# Substitutions in a minibinder against ribonuclease H

A tryptophan sits on a helix of the target, with leucine, lysine and arginine side chains nearby and a long loop alongside. The target is ribonuclease H from the Bacteroidota/Chlorobiota group, and facing this site is a minibinder of 85 residues. Every structure here is a computational prediction, and every outcome is calculated from the modelled interface rather than measured.

Target sequence: MGDKLEAYTDGTSLGNPGPGAFSIILIYERAPIVLSRAFRKTTNNRMELMAVVETLNFCKNNNIKYVKIYTDSQLVAKAINEGWLERWNRNGWKTSAKQNVMNIDLWKQFLHYRNFVQPEILWVPGHSGNTYNEKADKIAKQKAKEDAIEIDYGFEQEHISFFD

Starting binder: QSFSDKEQQQFVEYFIADYLEKNPNATKEQLVEFLIKNFGPLFADPSFVDLLLAFVFAEEKTDEAAKEMSQAMLSQIKKVRKEQQ

The two are predicted to dock like this:
């Protein structure tokens, strides 16, 4: 029975788009670590996905090969667990209506980090009781209200396609 | 979860693409049943459903048809959300 890193993630925004934040509560080496960042203009889905990407970045930087990640984002959980991400990568990141998938920059960062870290993504319903995901939600909401000054370059520079 | 109208549109489009990939012989009726099960009121309007089916099952999907379908989906999402307020 080895050490198991667990991450409880949440993302939120105070408008969509608007000021937003993510939070991560890591149960790492049996002590909680809280990571949180806020951005002046972003979306809820970007913050949900960025929390997962930054969890993998933390794992890579600490030589952690496996992580269990809890999210209340159905989009994140289904895209990773049900093969949507692989389909998008195969088809040039297009929807069925021939539009670009949103947040391609973050999805590609996830794919990059998955080369180093094996994530297990577990969906949890939002507002389900006194869980670490509810604590992560409170942290993200407070961070977005108090500290939303960083620039989400992937969102704010969307007219600069990173595929051009 | 809190999706903008455009995010909801793409979420629905992801379900359609996934269903069709996993069910390549699906009929129009099977797709409609799947969408009603997962998105209910969004697919209650027959003229919207007819437009969707015409696009999804077209032999060739032009850029103009894709743009029309995208606009129609966004309009339907806005309509349904307004009716639920």
């Amino acid at each position: 029975m080895g050490d198991k890193l667990e991450a409880y993630t949440d993302g939120t925004s105070l408008g969509n788009p608007g000021p937003g934040a993510f939070s991560i509560i890591l149960i790492y080496e049996r002590a909680p670590i809280v990571l949180s960042r806020a951005f002046r203009k972003t979306t809820n889905n970007r913050m949900e996905l960025m929390a997962v990407v930054e969890t993998l970045n933390f794992c890579k930087n600490n030589n952690i090969k496996y992580v269990k990640i809890y999210t209340d984002s159905q989009l994140v959980a289904k895209a990773i667990n049900e093969g949507w991400l692989e389909r998008w990568n195969r088809n040039g990141w297009k929807t069925s209506a021939k539009q670009n998938v949103m947040n391609i920059d973050l999805w590609k960062q996830f794919l990059h980090y998955r080369n180093f870290v094996q994530p297990e993504i577990l969906w949890v319903p939002g507002h389900s009781g006194n869980t670490y995901n509810e604590k992560a939600d409170k942290i993200a909401k407070q961070k977005a209200k108090e500290d939303a000054i960083e620039i989400d370059y992937g969102f704010e520079q969307e007219h600069i396609s990173f595929f051009d | 979860q809190s999706f903008s109208d455009k995010e909801q549109q793409q979420f629905v489009e992801y379900f359609i693409a996934d269903y069709l990939e996993k069910n390549p012989n699906a009929t129009k009726e099977q797709l409609v049943e799947f969408l009603i099960k997962n998105f209910g009121p969004l697919f209650a309007d027959p003229s919207f459903v007819d437009l969707l089916l015409a696009f999804v099952f077209a032999e060739e999907k032009t850029d103009e048809a894709a743009k029309e379908m995208s606009q129609a989906m966004l309009s339907q999402i806005k309509k349904v959300r307004k009716e639920q307020q």

The binder lays its first helix across that tryptophan, Trp84, and along the target loop from Thr95 to Met102. Each mutant is made from, and compared with, the current lead, meaning the best design so far.

## Ser2Asn + Tyr14Phe

Binder Ser2, in a loop, grazes target Asn16 and Asn44. Tyr14, in the first helix, rests against target Leu75, Trp84, Trp88 and Val101. What does Ser2Asn + Tyr14Phe do to binding?

Prediction: It strengthens modelled binding, and this mutant becomes the current lead. The backbone of Asn2 hydrogen-bonds to target Asn16, while Phe14 keeps the tyrosine's contacts and adds target Thr95. A ring without a hydroxyl may suit this largely nonpolar pocket, though this mutant alone cannot divide the credit.

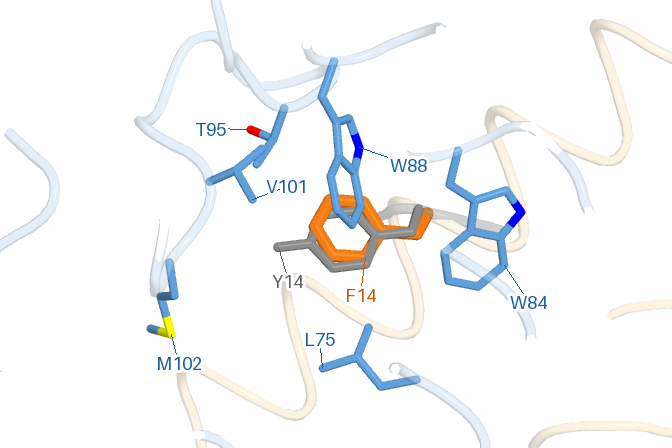
Tyr14Phe, with the old side chain gray, the new one orange, and target Leu75, Trp84, Trp88, Thr95, Val101 and Met102 blue. Only one of the repeated predictions is pictured each time, with dashes for its possible hydrogen bonds; only those that persist from model to model count as bonds in the text.

## Asp18Asn + Ser70Asp

Binder Asp18, in the first helix, packs against and hydrogen-bonds to target Trp84 and forms a salt bridge with Arg87, while lying near the like charge of Glu82. Binder Ser70, in the fourth helix, brushes target Ala97 and Gln99. What happens to affinity with Asp18Asn + Ser70Asp?

Prediction: Computed affinity falls sharply, so the lead stands. Asn18 stays against target Trp84 and hydrogen-bonds to Glu82, but loses the salt bridge and the hydrogen bond to Trp84. Asp70 grazes only target Ala97. The lost bonds may outweigh any relief from repulsion, but either substitution could be responsible.

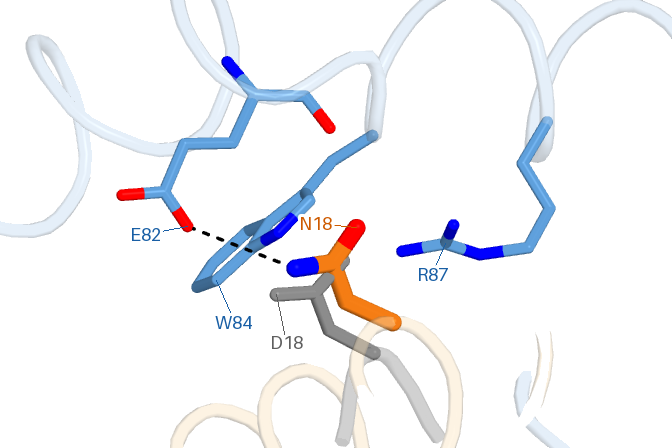
Asp18Asn beside target Glu82, Trp84 and Arg87.

## Ser70Ala

Binder Ser70, in light contact with target Ala97 and Gln99, now changes alone. Does Ser70Ala make a better binder?

Prediction: No, it is expected to make a worse one and is not kept. Ala70 skims target Ala97 but loses Gln99. Elsewhere, binder Phe14 loses target Leu75, although binder Glu7 gains packing against target Asn45 and binder Glu13 gains hydrogen bonds to target Ser96. The small hydroxyl may suit this polar edge, but such faint contacts explain little.

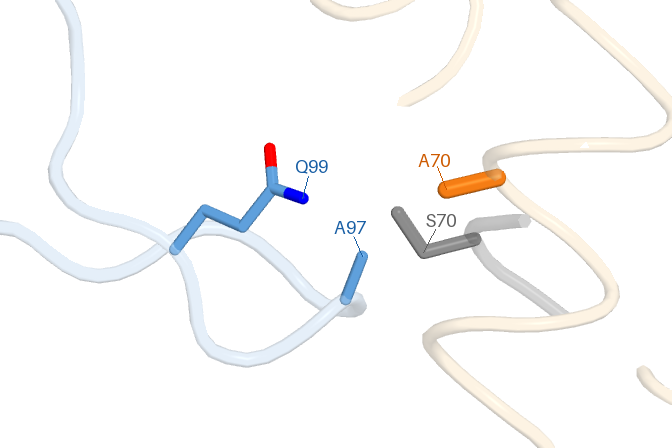
Ser70Ala beside target Ala97 and Gln99.

## Phe14Asn

Binder Phe14 sits among target Leu75, Trp84, Trp88, Thr95 and Val101. What does Phe14Asn do to binding?

Prediction: It greatly weakens modelled binding, and Phe14 stays. Asn14 still meets both tryptophans and hydrogen-bonds to target Arg87 and Trp88, but no longer reaches Leu75, Thr95 or Val101. Binder Glu13 also loses its bond to target Thr95. New hydrogen bonds apparently cannot replace the nonpolar surface that a ring buries.

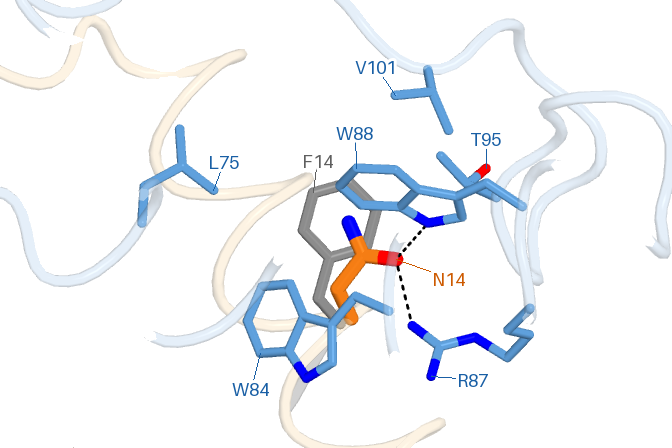
Phe14Asn among target Leu75, Trp84, Arg87, Trp88, Thr95 and Val101.

## Glu13Pro

Binder Glu13, within the first helix, hydrogen-bonds to target Thr95. How does Glu13Pro affect affinity for the target?

Prediction: It lowers predicted affinity severely and is discarded. The binder cannot be placed reliably, so there are no new contacts to interpret. Proline lacks both the carboxylate and the backbone amide hydrogen that a helix uses, so it may remove a link to the target while distorting the main binding helix.

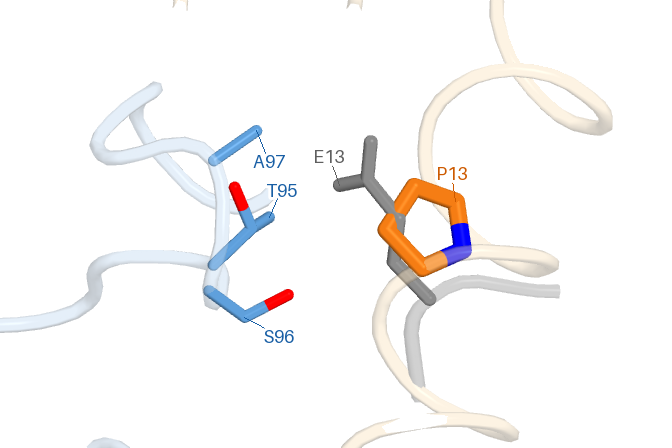
Glu13Pro with target Thr95, Ser96 and Ala97.

## Glu21Leu

Binder Glu21, late in the first helix, forms salt bridges with target Arg87 and Arg90. Is the binder better with Glu21Leu?

Prediction: No, it is predicted to be far worse, and Glu21 remains. Leu21 lies against target Arg87 but cannot pair with either charge. The hydrogen bonds from binder Glu13 to target Thr95 and from binder Lys22 to target Glu82 also disappear. These arginines probably need an acidic partner more than a nonpolar neighbour.

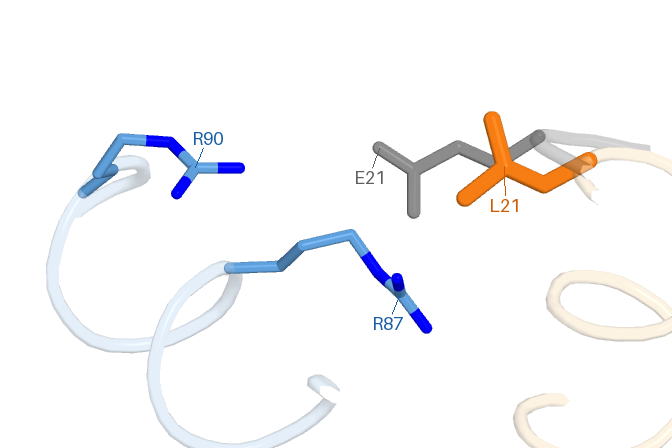
Glu21Leu beside target Arg87 and Arg90.

## Val56Phe

Binder Val56, in the third helix, makes no lasting contact with the target. What does Val56Phe do to binding?

Prediction: It strengthens computed binding and joins Ser2Asn + Tyr14Phe in the current lead. Phe56 reaches target Ser96, as does binder Phe55, and binder Glu13 gains hydrogen bonds to the backbone of target Ser96 and Ala97. The larger side chain seems to close a gap, helping the target loop settle against the binder.

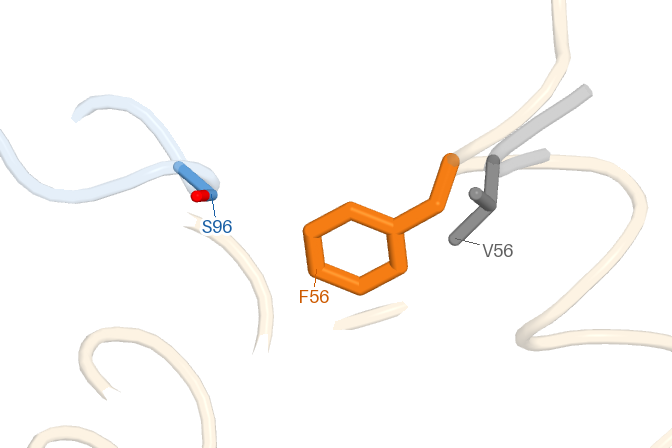
Val56Phe beside target Ser96.

## Lys22Glu

Binder Lys22, in the first helix, hydrogen-bonds to the backbone of target Glu82. What does Lys22Glu do to affinity?

Prediction: It lowers the expected affinity, so the lead keeps Lys22. Glu22 finds no stable partner on the target. A carboxylate cannot donate a hydrogen bond to a backbone carbonyl, and it may also be repelled by the side chain of target Glu82.

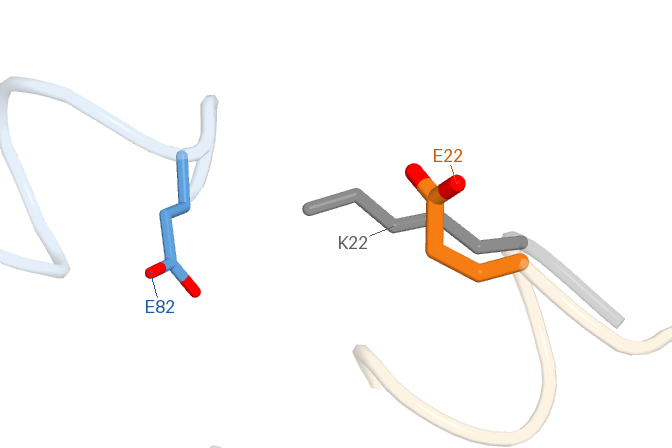
Lys22Glu beside target Glu82.

## Gln9Ala + Phe15Met

In the binder's first helix, Gln9 just reaches target Ala97, and Phe15 leans on target Lys78 and Trp84. Does Gln9Ala + Phe15Met improve the binder?

Prediction: No, modelled binding is about the same, and the pair is not adopted. Ala9 has no steady partner, while Met15 preserves the ring's contacts. Gains elsewhere, including a salt bridge from binder Lys22 to target Glu82, bring no clear net benefit. Flexible, nonpolar methionine may be an adequate stand-in, although the substitutions could be offsetting each other.

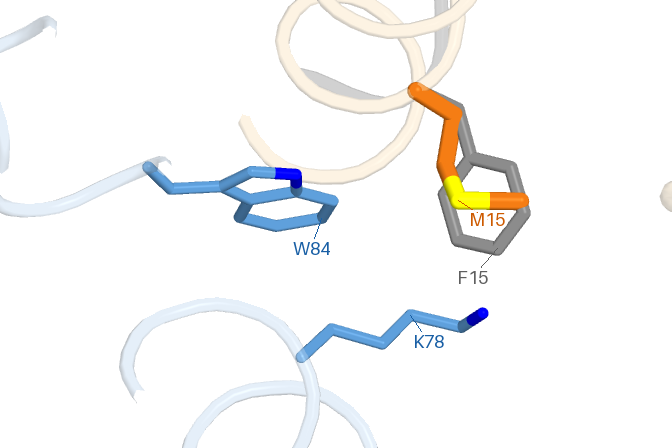
Phe15Met beside target Lys78 and Trp84.

## Phe15Met + Leu52Phe

Binder Phe15 lies against target Lys78 and Trp84, whereas Leu52, in the binder's third helix, has no consistent target contact. What does Phe15Met + Leu52Phe do to binding?

Prediction: It weakens predicted binding, and neither substitution is kept. Met15 again holds the same partners, and Phe52 does not engage the target. Binder Phe3 shifts from target Asn45 to Asn16, Pro17 and Phe155, while binder Gln1 and Asn2 lose hydrogen bonds to target Asn45 and Asn16, respectively. Extra bulk at position 52 might act indirectly, but neither substitution is tested alone.

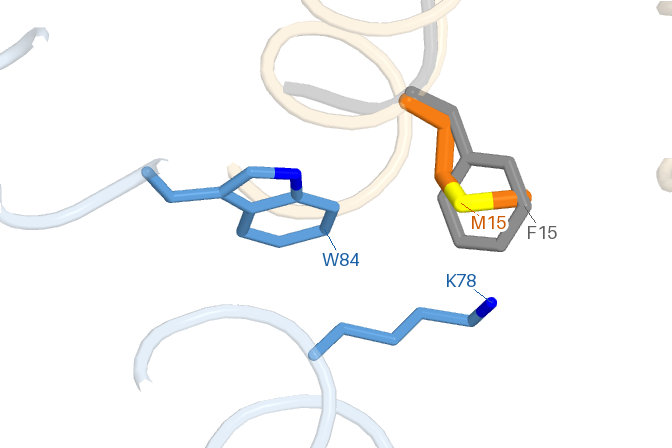
Phe15Met with target Lys78 and Trp84.

## Glu7Leu + Phe14Pro

Binder Glu7, in the first helix, hydrogen-bonds to target Asn16 and Asn45 and touches Met102. Binder Phe14 occupies the pocket by target Trp84 and Trp88. How does affinity respond to Glu7Leu + Phe14Pro?

Prediction: Computed affinity drops steeply, and the lead is unchanged. The binder moves to a different surface, with Leu7 against target Phe22, Leu35 and Arg37, and Pro14 against target Val34 and Ile139. Losing polar bonds and the ring, while putting proline in the helix, plausibly undoes the original fit.

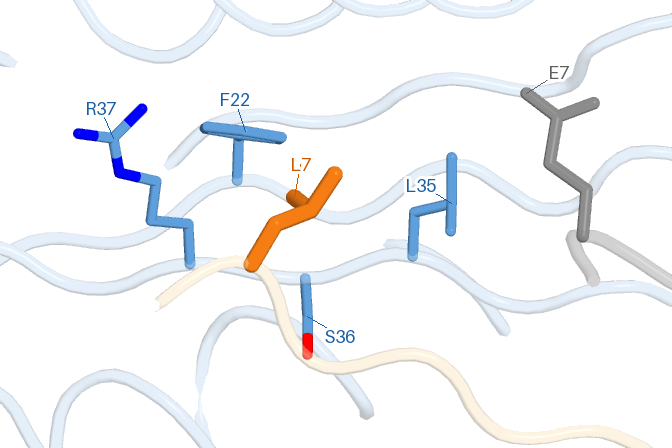
Glu7Leu, with the old binder overlaid on the new pose, near target Phe22, Leu35, Ser36 and Arg37.

## Glu13Ala + Lys61Ala

Binder Glu13 now hydrogen-bonds to target Thr95 and the backbone of Ser96 and Ala97. Binder Lys61, in a loop, bonds through its own backbone to target Lys98. Does Glu13Ala + Lys61Ala give a better binder?

Prediction: No, it is expected to give a much worse one and is dropped. No dependable bound arrangement emerges. Alanine could in principle keep the backbone bond at position 61, so loss of the Glu13 carboxylate is the likelier cause. That fits Glu13Pro, although Lys61Ala may contribute.

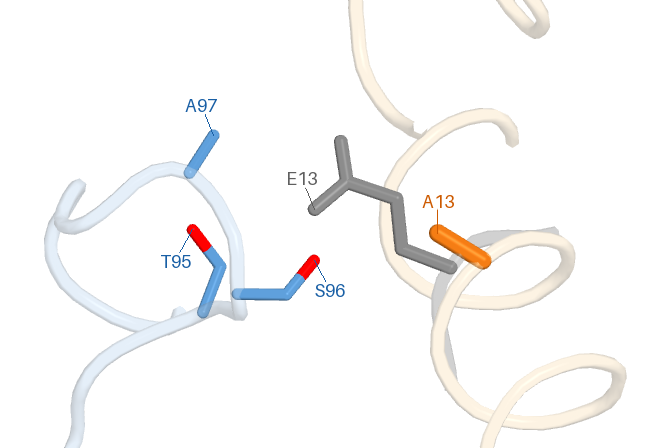
Glu13Ala with target Thr95, Ser96 and Ala97.

## Phe14Tyr

Binder Phe14 contacts target Leu75, Trp84, Trp88, Thr95 and Val101. What does Phe14Tyr, a return to the starting residue, do to binding?

Prediction: It weakens modelled binding, so Phe14 is retained. Tyr14 keeps the other partners but here loses target Thr95. This mutant isolates the hydroxyl, which is probably costly to fit into a mostly nonpolar pocket, and it suggests that Tyr14Phe contributes to the first mutant's gain.

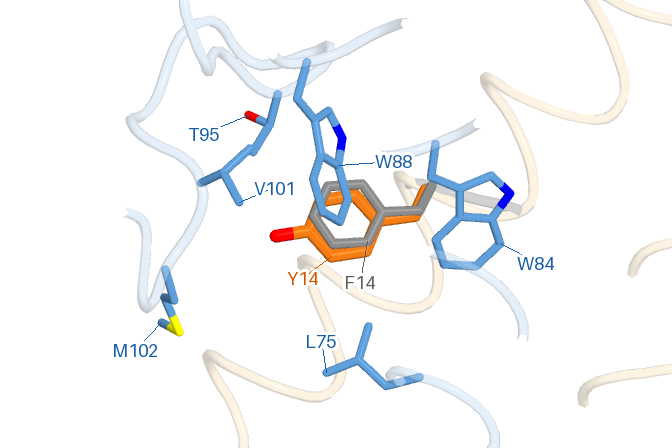
Phe14Tyr among target Leu75, Trp84, Trp88, Thr95, Val101 and Met102.

## Glu7His

Binder Glu7 bridges target Asn16 and Asn45 with hydrogen bonds and rests on Met102. What does Glu7His do to affinity for the target?

Prediction: It lowers predicted affinity greatly, and Glu7 stays. His7 packs against target Thr43, Asn45 and Met102 and still bonds to Asn45, but not to Asn16. Binder Phe3 moves to target Asn16 and Pro17, and binder Gln1 and Asn2 each give up hydrogen bonding at this patch. A carboxylate seems better shaped than an imidazole ring to span the two asparagines.

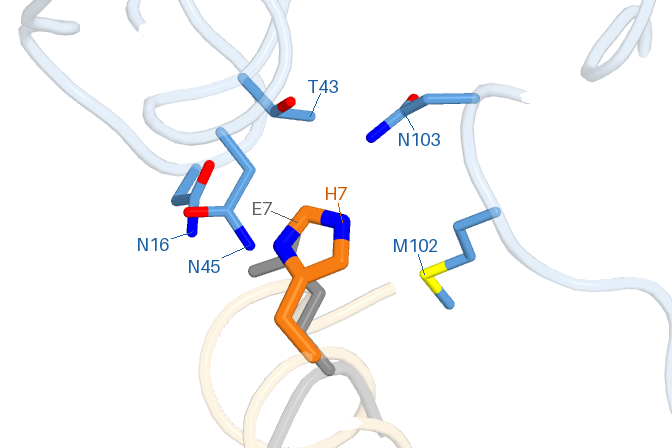
Glu7His among target Asn16, Thr43, Asn45, Met102 and Asn103.

## Gln10Asp + Phe14Tyr

Binder Gln10, in the first helix, lies against target Thr95 and Met102 and hydrogen-bonds to the backbone of Asn100 and Met102. One turn along, binder Phe14 sits in the tryptophan-lined pocket. Does Gln10Asp + Phe14Tyr make this a better binder?

Prediction: No, it is computed to be far worse and is set aside. Asp10 only grazes target Met102, and binder Lys6 and Glu7 lose that residue too. Tyr14 keeps all the pocket contacts and bonds to the target's Met102 backbone. The loss is larger than with Phe14Tyr alone, which suggests that aspartate, shorter and unable to donate hydrogen bonds, replaces glutamine poorly.

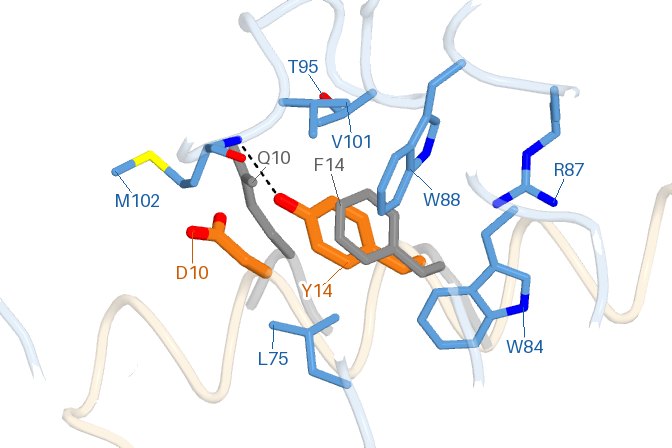
Gln10Asp + Phe14Tyr among target Leu75, Trp84, Arg87, Trp88, Thr95, Val101 and Met102.

## Ser2Asn + Tyr14Phe + Val56Phe

The best design overall carries these three substitutions. It is predicted to bind far better than the starting binder, and its interface is modelled with confidence.

Final binder: QNFSDKEQQQFVEFFIADYLEKNPNATKEQLVEFLIKNFGPLFADPSFVDLLLAFFFAEEKTDEAAKEMSQAMLSQIKKVRKEQQ

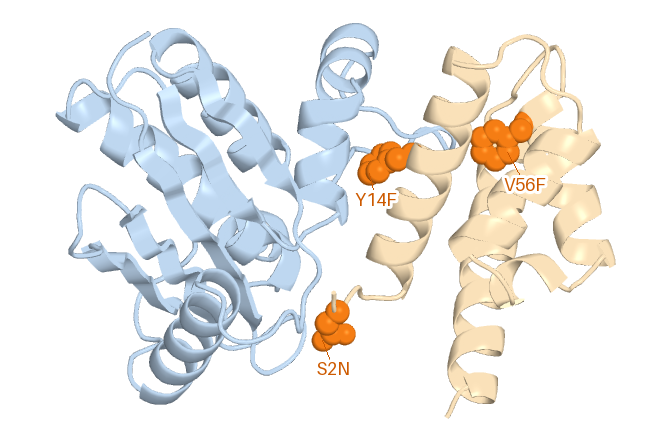
The final complex, with the target pale blue, the binder pale orange and the side chains that differ from the start as orange spheres.

The predictions favor a helix with a nonpolar centre over target Trp84, supplied here by binder Phe11, Phe14 and Phe15. Position 14 does best with phenylalanine among the residues tried, while position 15 may tolerate methionine.

Around that centre, they favor polar side chains of matching reach and charge. Binder Glu7 spans target Asn16 and Asn45, and binder Gln10 and Glu13 hold the target loop from Thr95 to Met102. Binder Glu21, and probably Asp18, should stay acidic opposite the target's arginines, with binder Lys22 donating to the backbone of target Glu82. At the rim, the predictions prefer binder Phe56 against target Ser96, and serine at binder position 70.

They disfavor proline in the binding helix, polar groups at position 14, and substitutions that remove salt bridges or side-chain bonds to the target's backbone, even when new contacts appear in their place.